The target is a RimJ/RimL family protein N-acetyltransferase from Solirubrobacter.

Target sequence: MPSLPIPEGLAREDVVLRRLRTRDAGPFAAAFREDPTLGVLIGADEDPTENGVRRFIARQPGLRARGEFLGLAVTDTSRRPFLGHVMLHTIAWRHKRAEVGYWLVPAARGHRVGHTAVSLLVDWAFATLELDRIEITTTPDNAPARALAHSLGFEQEGVMVSRNLERGRRVDVVLLARLRK

Starting antibody Fv, numbered sequentially along its heavy (H:) and light (L:) chains: VH: EVQLQESGPSLVKPSQTLSLTCSVTGDSTEFDLYSWIRKFPGNKLEYMGYIRGNGTIRYHPSLKSRISITRDTSKNQYYLQLNSVTTEDTATYYCARNFLEYWGQGTSVTVSS VL: DIVLTQSPATLSVTPGDSVSLSCRASQSVYKMLHWYQQKSHESPRLLIKYASTLESGIPSRFSGSGSGTDFTLSINSVETEDFGMYFCQQDLQYPLTFGGGTKLEIK

Computed backbone of the complex, before any changes:
Amino acid sequence: MPSLPIPEGLAREDVVLRRLRTRDAGPFAAAFREDPTLGVLIGADEDPTENGVRRFIARQPGLRARGEFLGLAVTDTSRRPFLGHVMLHTIAWRHKRAEVGYWLVPAARGHRVGHTAVSLLVDWAFATLELDRIEITTTPDNAPARALAHSLGFEQEGVMVSRNLERGRRVDVVLLARLRK
Amino acid sequence: EVQLQESGPSLVKPSQTLSLTCSVTGDSTEFDLYSWIRKFPGNKLEYMGYIRGNGTIRYHPSLKSRISITRDTSKNQYYLQLNSVTTEDTATYYCARNFLEYWGQGTSVTVSS
Amino acid sequence: DIVLTQSPATLSVTPGDSVSLSCRASQSVYKMLHWYQQKSHESPRLLIKYASTLESGIPSRFSGSGSGTDFTLSINSVETEDFGMYFCQQDLQYPLTFGGGTKLEIK
């Protein structure tokens, strides 16, 4: 299992990706309180607590060393605010395939921040990790995520019926993919 | 500001190839998606297929044997070819961008002897 | 292919009336259903995306509702500029398909 490096210098326009920091735990957890639909949209089993996020952040070096997960904070050129989270997950190294996910705090939505953040990570992952296929999965109700994926060249391949168990319910999942050129 | 304009012949004879051009002005990325849609007499709309700036294509299955969608990125132009036309291909042809939020003005094509 | 059935085929109304147009899908399209207006000699114009989200610049008298297989476009107090064709369209899967349209005409 290859290790995952922390990308350095991923920035475009006013959007910067940096490693998660302990100070992000508060605003991370607060986003789920501010928007009760967020946990459902991203498929979380339960909304995270601030302490839960601190533990998640503490696990990041180990997850990267094992090649299992790369999580980054979305921020601005000051690198101080937490605007959202973008991640590479469900990595199948044998198949040169991974999934990308994202979400933004409510105040950061509607300003191309998500588009730029996902674009930065996807382009880096293709170039640096030499992946052949990157996927986005989302619920059918997450229109912003579908629109973002299409705008980044992802092609919808179908709806996977009853794919996940989330909060005690079976849910359908839209599969979108982009291939390395 | 994005603008699309279709051009091509207004009359084509049966069994010939219909060739249309979609000219695009405004900023484009390699991922922008350009669709061809036609409206038949009687107001039926049919999605024909698309091409992205990077060349990725998808065709309506019923047209797959007759349709070709191509591009010239240096001219920002996207082309529709429909082979072996019949009178049933008489329609107004549109190009549209991405989520079909921008449409060209349309071009009327009659297939007749 | 996902078939979209619009009803009625024609609505004849007086300006000021409120109307509802129906679109029924042959299978669930979740909320991946959009509404377009097309006036004579014009290109289609997007009105409503994702069943209920009003496109920027569209008057608030237009609204959309529904999910799954049954969808409604509502026009509150029809204005003279609203007469024309209305189409629903799904983008759950390719090929993208349109409904047969509803003609809104002056009584």
């Amino acid at each position: 299992m290859p290790s995952l490096p922390i990308p350095e210098g991923l920035a475009r326009e006013d959007v910067v990706l940096r490693r998660l920091r302990t100070r992000d735990a508060g605003p991370f957890a607060a986003a789920f309180r501010e928007d009760p639909t967020l946990g459902v949209l991203i498929g979380a089993d339960e909304d995270p607590t601030e302490n839960g996020v601190r533990r998640f952040i503490a696990r990041q070096p180990g997850l990267r060393a094992r090649g299992e997960f790369l999580g980054l904070a979305v921020t601005d050129t000051s690198r101080r605010p937490f605007l959202g989270h973008v991640m590479l997950h469900t990595i199948a190294w044998r198949h040169k395939r991974a999934e990308v996910g994202y979400w933004l705090v409510p105040a950061a939505r509607g300003h191309r921040v998500g588009h730029t953040a996902v674009s930065l990570l996807v382009d880096w992952a293709f170039a640096t990790l030499e992946l052949d296929r990157i996927e986005i999965t989302t619920t059918p109700d997450n229109a912003p995520a579908r629109a973002l994926a299409h705008s980044l060249g992802f092609e919808q391949e179908g709806v996977m019926v009853s794919r996940n168990l989330e909060r005690g319910r079976r849910v359908d999942v839209v599969l979108l993919a982009r291939l390395r050129k | 500001e994005v603008q699309l304009q279709e051009s091509g012949p207004s009359l084509v004879k049966p069994s010939q190839t219909l060739s249309l051009t979609c000219s695009v002005t405004g900023d484009s990325t390699e991922f922008d998606l350009y669709s061809w849609i036609r409206k038949f007499p009687g107001n039926k709309l049919e999605y024909m297929g698309y091409i992205r700036g990077n060349g990725t294509i998808r065709y309506h299955p019923s047209l797959k044997s007759r349709i070709s969608i191509t591009r010239d990125t240096s001219k920002n132009q996207y082309y529709l070819q429909l082979n072996s036309v019949t009178t049933e291909d008489t329609a107004t042809y549109y190009c549209a961008r991405n989520f079909l939020e921008y449409w060209g003005q349309g071009t009327s094509v009659t297939v007749s002897s | 292919d996902i078939v979209l059935t619009q009803s009625p085929a024609t609505l004849s109304v007086t300006p000021g009336d409120s109307v509802s147009l129906s679109c029924r899908a042959s299978q669930s399209v979740y909320k991946m259903l959009h509404w377009y207006q097309q006036k004579s000699h014009e290109s289609p114009r997007l009105l409503i995306k994702y069943a209920s989200t009003l496109e920027s610049g569209i008057p608030s008298r237009f609204s959309g509702s529904g999910s799954g297989t049954d969808f409604t476009l509502s026009i509150n107090s029809v204005e003279t500029e609203d007469f024309g064709m209305y189409f629903c369209q799904q983008d759950l899967q390719y090929p993208l398909t349109f409904g047969g349209g509803t003609k809104l005409e002056i009584k």

Every structure and outcome here is a model's prediction, plausible but unverified by measurement.

## Mutant 1: H:58 and L:32

We begin with R to K at position H:58 and M to V at position L:32, which together are predicted to favor binding.

At H:58, lysine only grazes the target's Q156, as arginine did. (Residues without a prefix always belong to the target.) At L:32, methionine lay against P140 and R146, while valine keeps just P140. Meanwhile, L:Y50 gains a hydrogen bond to R146. Perhaps the shorter side chain gives that arginine room to settle, but we can't divide the credit between the edits. This becomes the running best.

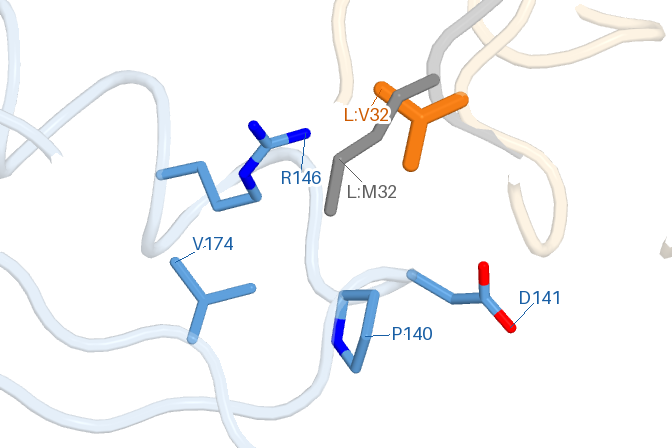
M to V at position L:32, with the old side chain in gray, the new in orange, and the target's P140, D141, R146 and V174 in blue. Here and below, any dashes link polar atoms that lie close in one sampled model; some don't hold up in repeat predictions, and the text doesn't count them.

## Mutant 2: H:33

If we introduce L to Q at position H:33, the predicted verdict is improvement.

Both side chains rest against H150, and nearby H:R52 trades a contact with G153 for one with H150. A polar amide may suit the histidine better than leucine does, although no new hydrogen bond appears to confirm that. We carry the glutamine forward.

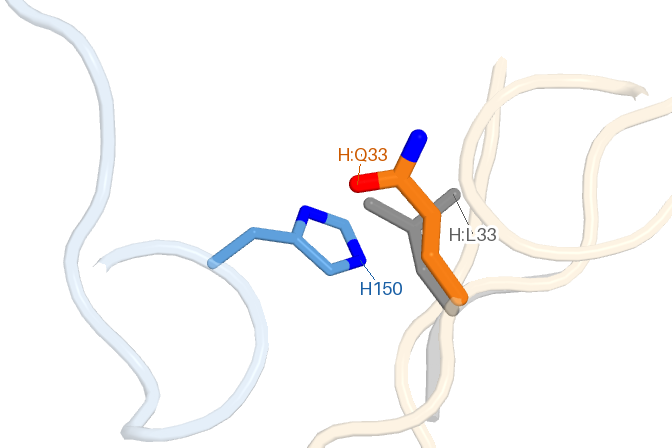
L to Q at position H:33, beside the target's H150.

## Mutant 3: H:58 and L:92

After K to R at position H:58 and L to I at position L:92, the binder is expected to gain affinity over the running best.

The restored arginine now hydrogen-bonds to the backbone of Q156, a residue the lysine hardly reached. Isoleucine keeps leucine's backbone hydrogen bond to Q156 and its contact with V159, and adds P140. Branching closer to the backbone may fit this nonpolar patch better. Either edit could be responsible, and we keep both.

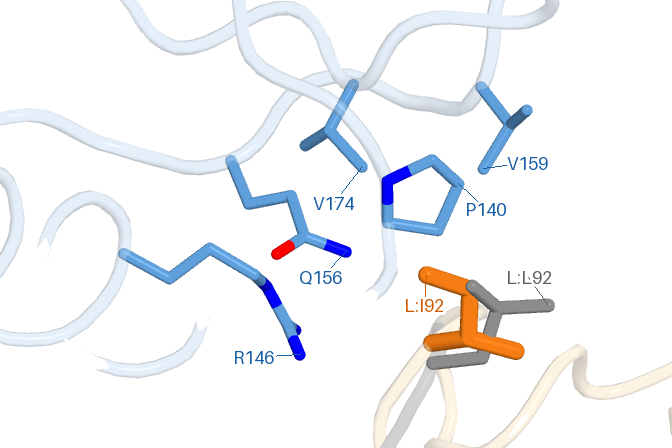
L to I at position L:92, among the target's P140, R146, Q156, V159 and V174.

## Mutant 4: H:31

All told, the mutant with F to L at position H:31 is predicted to bind more weakly.

Phenylalanine spans S151, L152 and G153, where a target helix ends. Leucine lets go of S151, and H:R52 loses its close fit against H150. H:R52 does move against E155, and L:D91 gains a salt bridge to R146, but these apparently don't compensate. The broad ring seems the better cover here, so it stays.

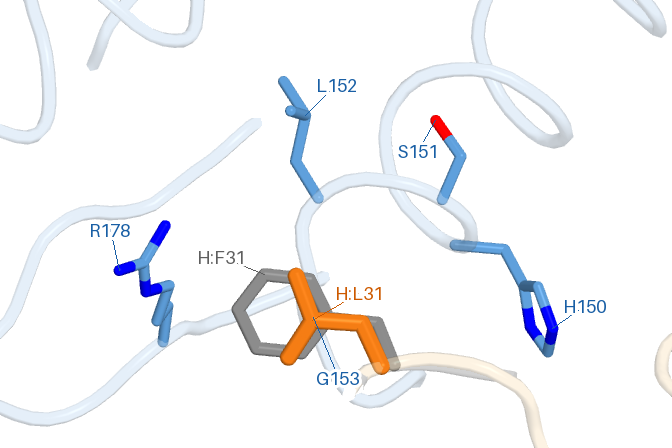
F to L at position H:31, near the target's H150, S151, L152, G153 and R178.

## Mutant 5: H:30 and H:99

Think of E to D at position H:30, paired with F to V at position H:99, as a large downgrade to predicted binding.

The glutamate only brushed K181, whereas the phenylalanine lay against A147 and H150. Neither replacement holds a steady contact. The hydrogen bonds from H:N98 to H150 and from L:Y50 to R146 also vanish. Valine's shorter reach is the likelier cause, though the pairing leaves that unproven. We keep neither edit.

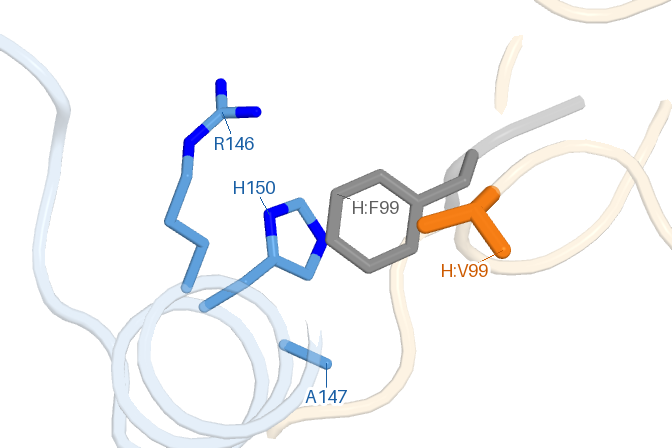
F to V at position H:99, facing the target's R146, A147 and H150.

## Mutant 6: H:33 and L:30

Against the target, the mutant with Q to N at position H:33 and Y to L at position L:30 performs far worse than the running best in the model.

Asparagine still touches H150. But where tyrosine covered P140, V159 and D172 and hydrogen-bonded to D172, leucine retains only P140. The binder shifts, L:K31 loses D141, and H:R52 no longer lies against H150. Losing the ring and its hydroxyl could explain much of this. The running best stands.

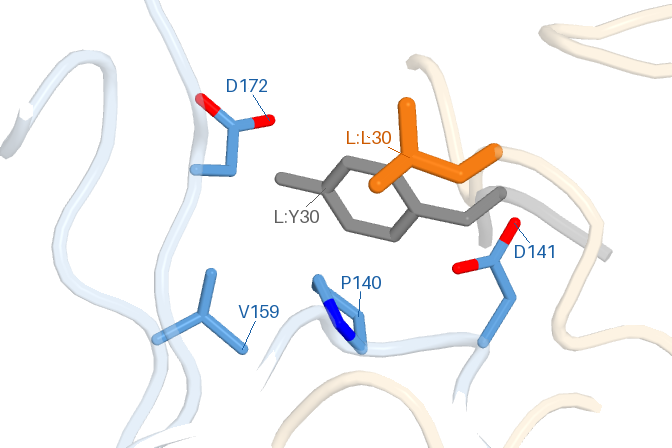
Y to L at position L:30, with the target's P140, D141, V159 and D172.

## Mutant 7: H:52

R to A at position H:52 is predicted to strongly disfavor binding.

Consider what this arginine does. It forms a salt bridge with E155, hydrogen-bonds to H150 and to the backbones of H150 and F154, and rests against H150 and G153. Alanine has neither the charge nor the reach, and merely skims the surface. H:Q33 loses H150, H:F31 strays to R112 and H115, and H:E30 lands near the like-charged E13. The arginine appears to hold the heavy chain in place, and we retain it.

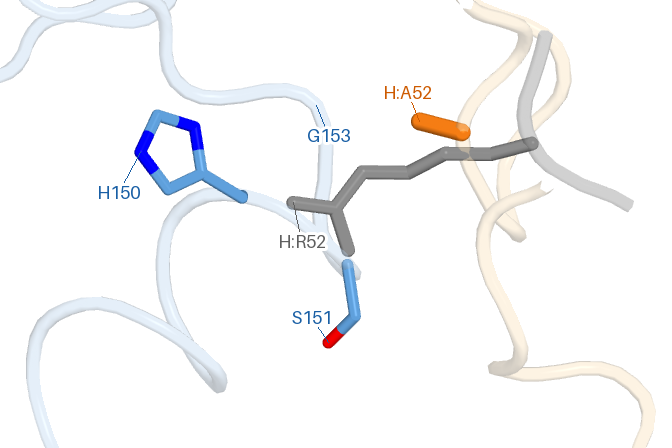
R to A at position H:52, with the old binder laid onto the new pose near the target's H150, S151 and G153.

## Mutant 8: L:92

If I to D at position L:92 is introduced, the computed verdict is severe impairment.

The model can no longer place the binder reliably, so we have no new contacts to read. Isoleucine sat against P140 and V159, and burying a carboxylate there would probably cost its surrounding water with little in return. Isoleucine stays.

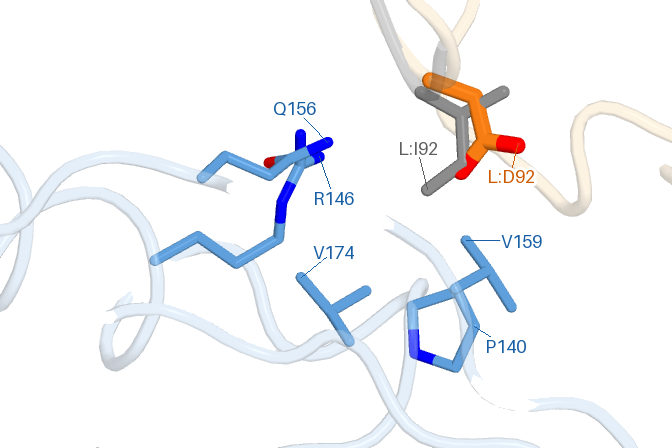
I to D at position L:92, laid onto the earlier design's pose beside the target's P140, R146, Q156, V159 and V174.

## Mutant 9: H:33 and H:99

After Q to F at position H:33 and F to N at position H:99, we see a large predicted loss in affinity relative to the running best.

Both original residues touched H150, and neither newcomer makes a steady contact. The binder moves, and H:R52 and H:N98 lose hydrogen bonds to that histidine. A ring added at H:33 evidently fails to replace the one removed at H:99. Both edits are dropped.

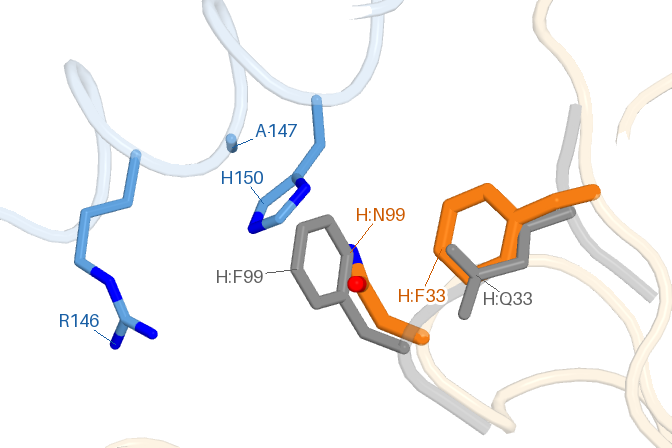
F to N at position H:99 and Q to F at position H:33, by the target's R146, A147 and H150.

## Mutant 10: H:99 and L:30

All told, F to N at position H:99 with Y to N at position L:30 gives much weaker predicted binding.

No dependable placement emerges. The rings that covered A147 and H150 on one side, and P140, V159 and D172 on the other, are gone together. Small amides presumably can't fill either space. We keep the rings.

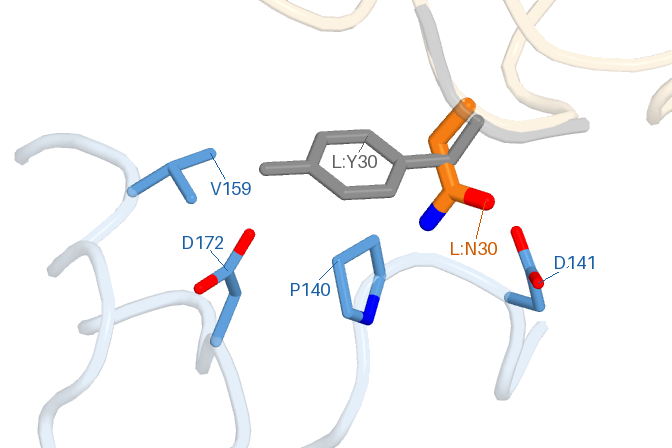
Y to N at position L:30, laid onto the earlier design's pose with the target's P140, D141, V159 and D172.

## Mutant 11: H:50

Think of Y to L at position H:50 as a downgrade to modelled binding.

Tyrosine hydrogen-bonds to E155. Leucine has no donor in its side chain and finds no lasting contact. H:R52 settles against E155, but that seems not to repay the lost bond, so tyrosine remains.

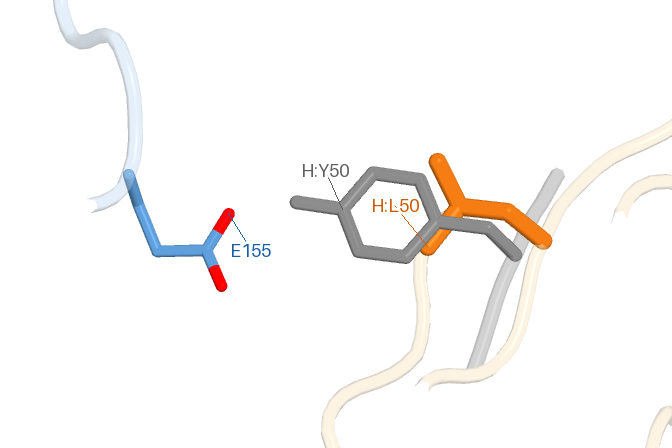
Y to L at position H:50, near the target's E155.

## Mutant 12: H:58 and L:30

The mutant with R to N at position H:58 and Y to S at position L:30 is predicted to perform far worse than the running best.

Asparagine gives up the bond to the Q156 backbone. Serine finds a hydrogen bond to the backbone of V159, but loses tyrosine's broad contact and its bond to D172. As the binder shifts, L:K31 leaves D141 and L:I92 leaves P140. A hydroxyl without the ring may be insufficient, though H:58 could share the blame. Neither edit survives.

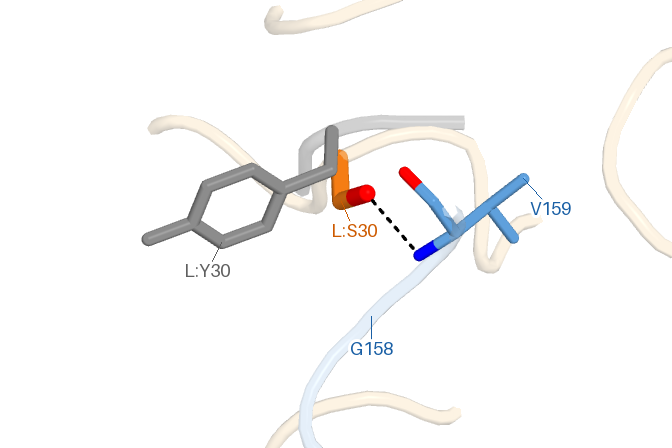
Y to S at position L:30, with the old binder laid onto the new pose near the target's G158 and V159.

## Mutant 13: H:99 and L:32

F to L at position H:99, together with V to L at position L:32, heavily disfavors binding in the model.

H:L99 fails to hold A147 and H150, so being nonpolar seems not to be enough. L:L32 touches R146 instead of P140. H:N98 loses its bond to H150 and L:K31 loses D141, while H:Y50 and H:R52 draw against E155. Either edit may contribute, and we take neither.

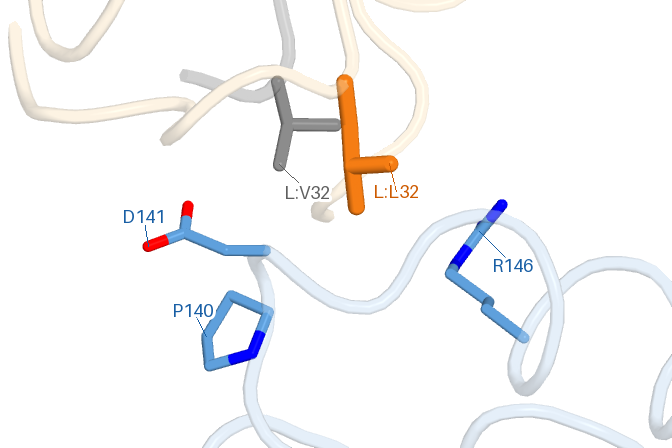
V to L at position L:32, among the target's P140, D141 and R146.

## Mutant 14: L:30

If Y to L at position L:30 is introduced alone, the predicted verdict is major impairment.

Without tyrosine's contacts to P140, V159 and D172, the model finds no trustworthy arrangement. This edit is thus damaging even without the H:33 change that accompanied it in mutant 6. Tyrosine stays.

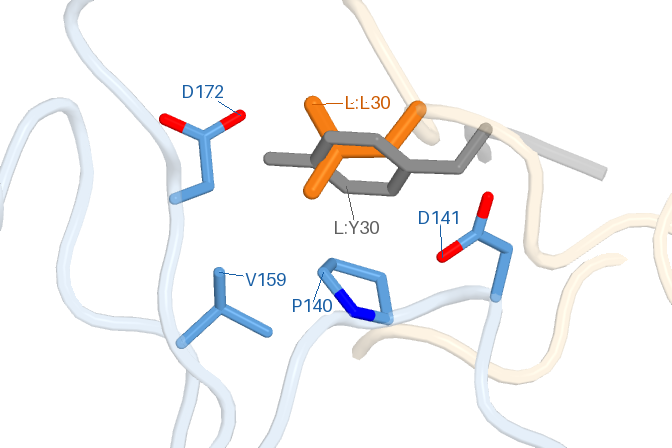
Y to L at position L:30, shown with the target's P140, D141, V159 and D172.

## What the predictions favor

The overall best is mutant 3, predicted to bind far better than the start, with a confidently modelled interface. Its net changes are H:Q33, L:V32 and L:I92.

Final sequence: VH: EVQLQESGPSLVKPSQTLSLTCSVTGDSTEFDQYSWIRKFPGNKLEYMGYIRGNGTIRYHPSLKSRISITRDTSKNQYYLQLNSVTTEDTATYYCARNFLEYWGQGTSVTVSS VL: DIVLTQSPATLSVTPGDSVSLSCRASQSVYKVLHWYQQKSHESPRLLIKYASTLESGIPSRFSGSGSGTDFTLSINSVETEDFGMYFCQQDIQYPLTFGGGTKLEIK

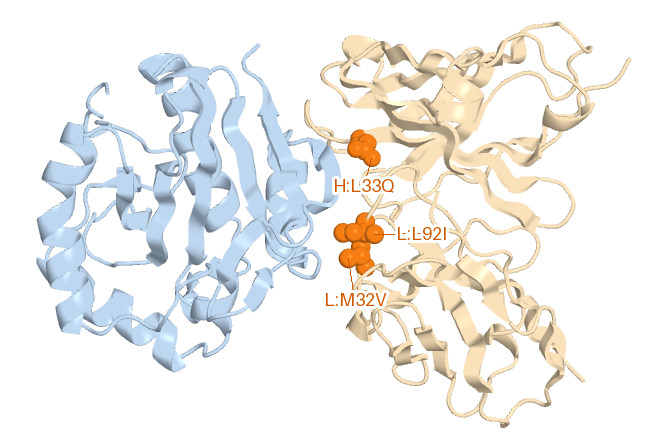
The whole final complex, with the target in pale blue, the binder in pale orange, and side chains that differ from the start as orange spheres.

On the heavy chain, the predictions favor arginine at H:52 and tyrosine at H:50 to engage E155, glutamine at H:33 beside H150, and phenylalanine at H:31 over the helix end. They also appear to favor arginine at H:58 for the Q156 backbone, and phenylalanine at H:99 against A147 and H150, although both positions changed only in paired edits.

On the light chain, they favor tyrosine at L:30, covering P140 and V159 while bonding to D172. Branched nonpolar side chains seem to suit P140, namely valine at L:32 and isoleucine at L:92.

They disfavor shrinking the aromatic side chains, removing the donors that meet E155, and placing a negative charge against P140 and V159.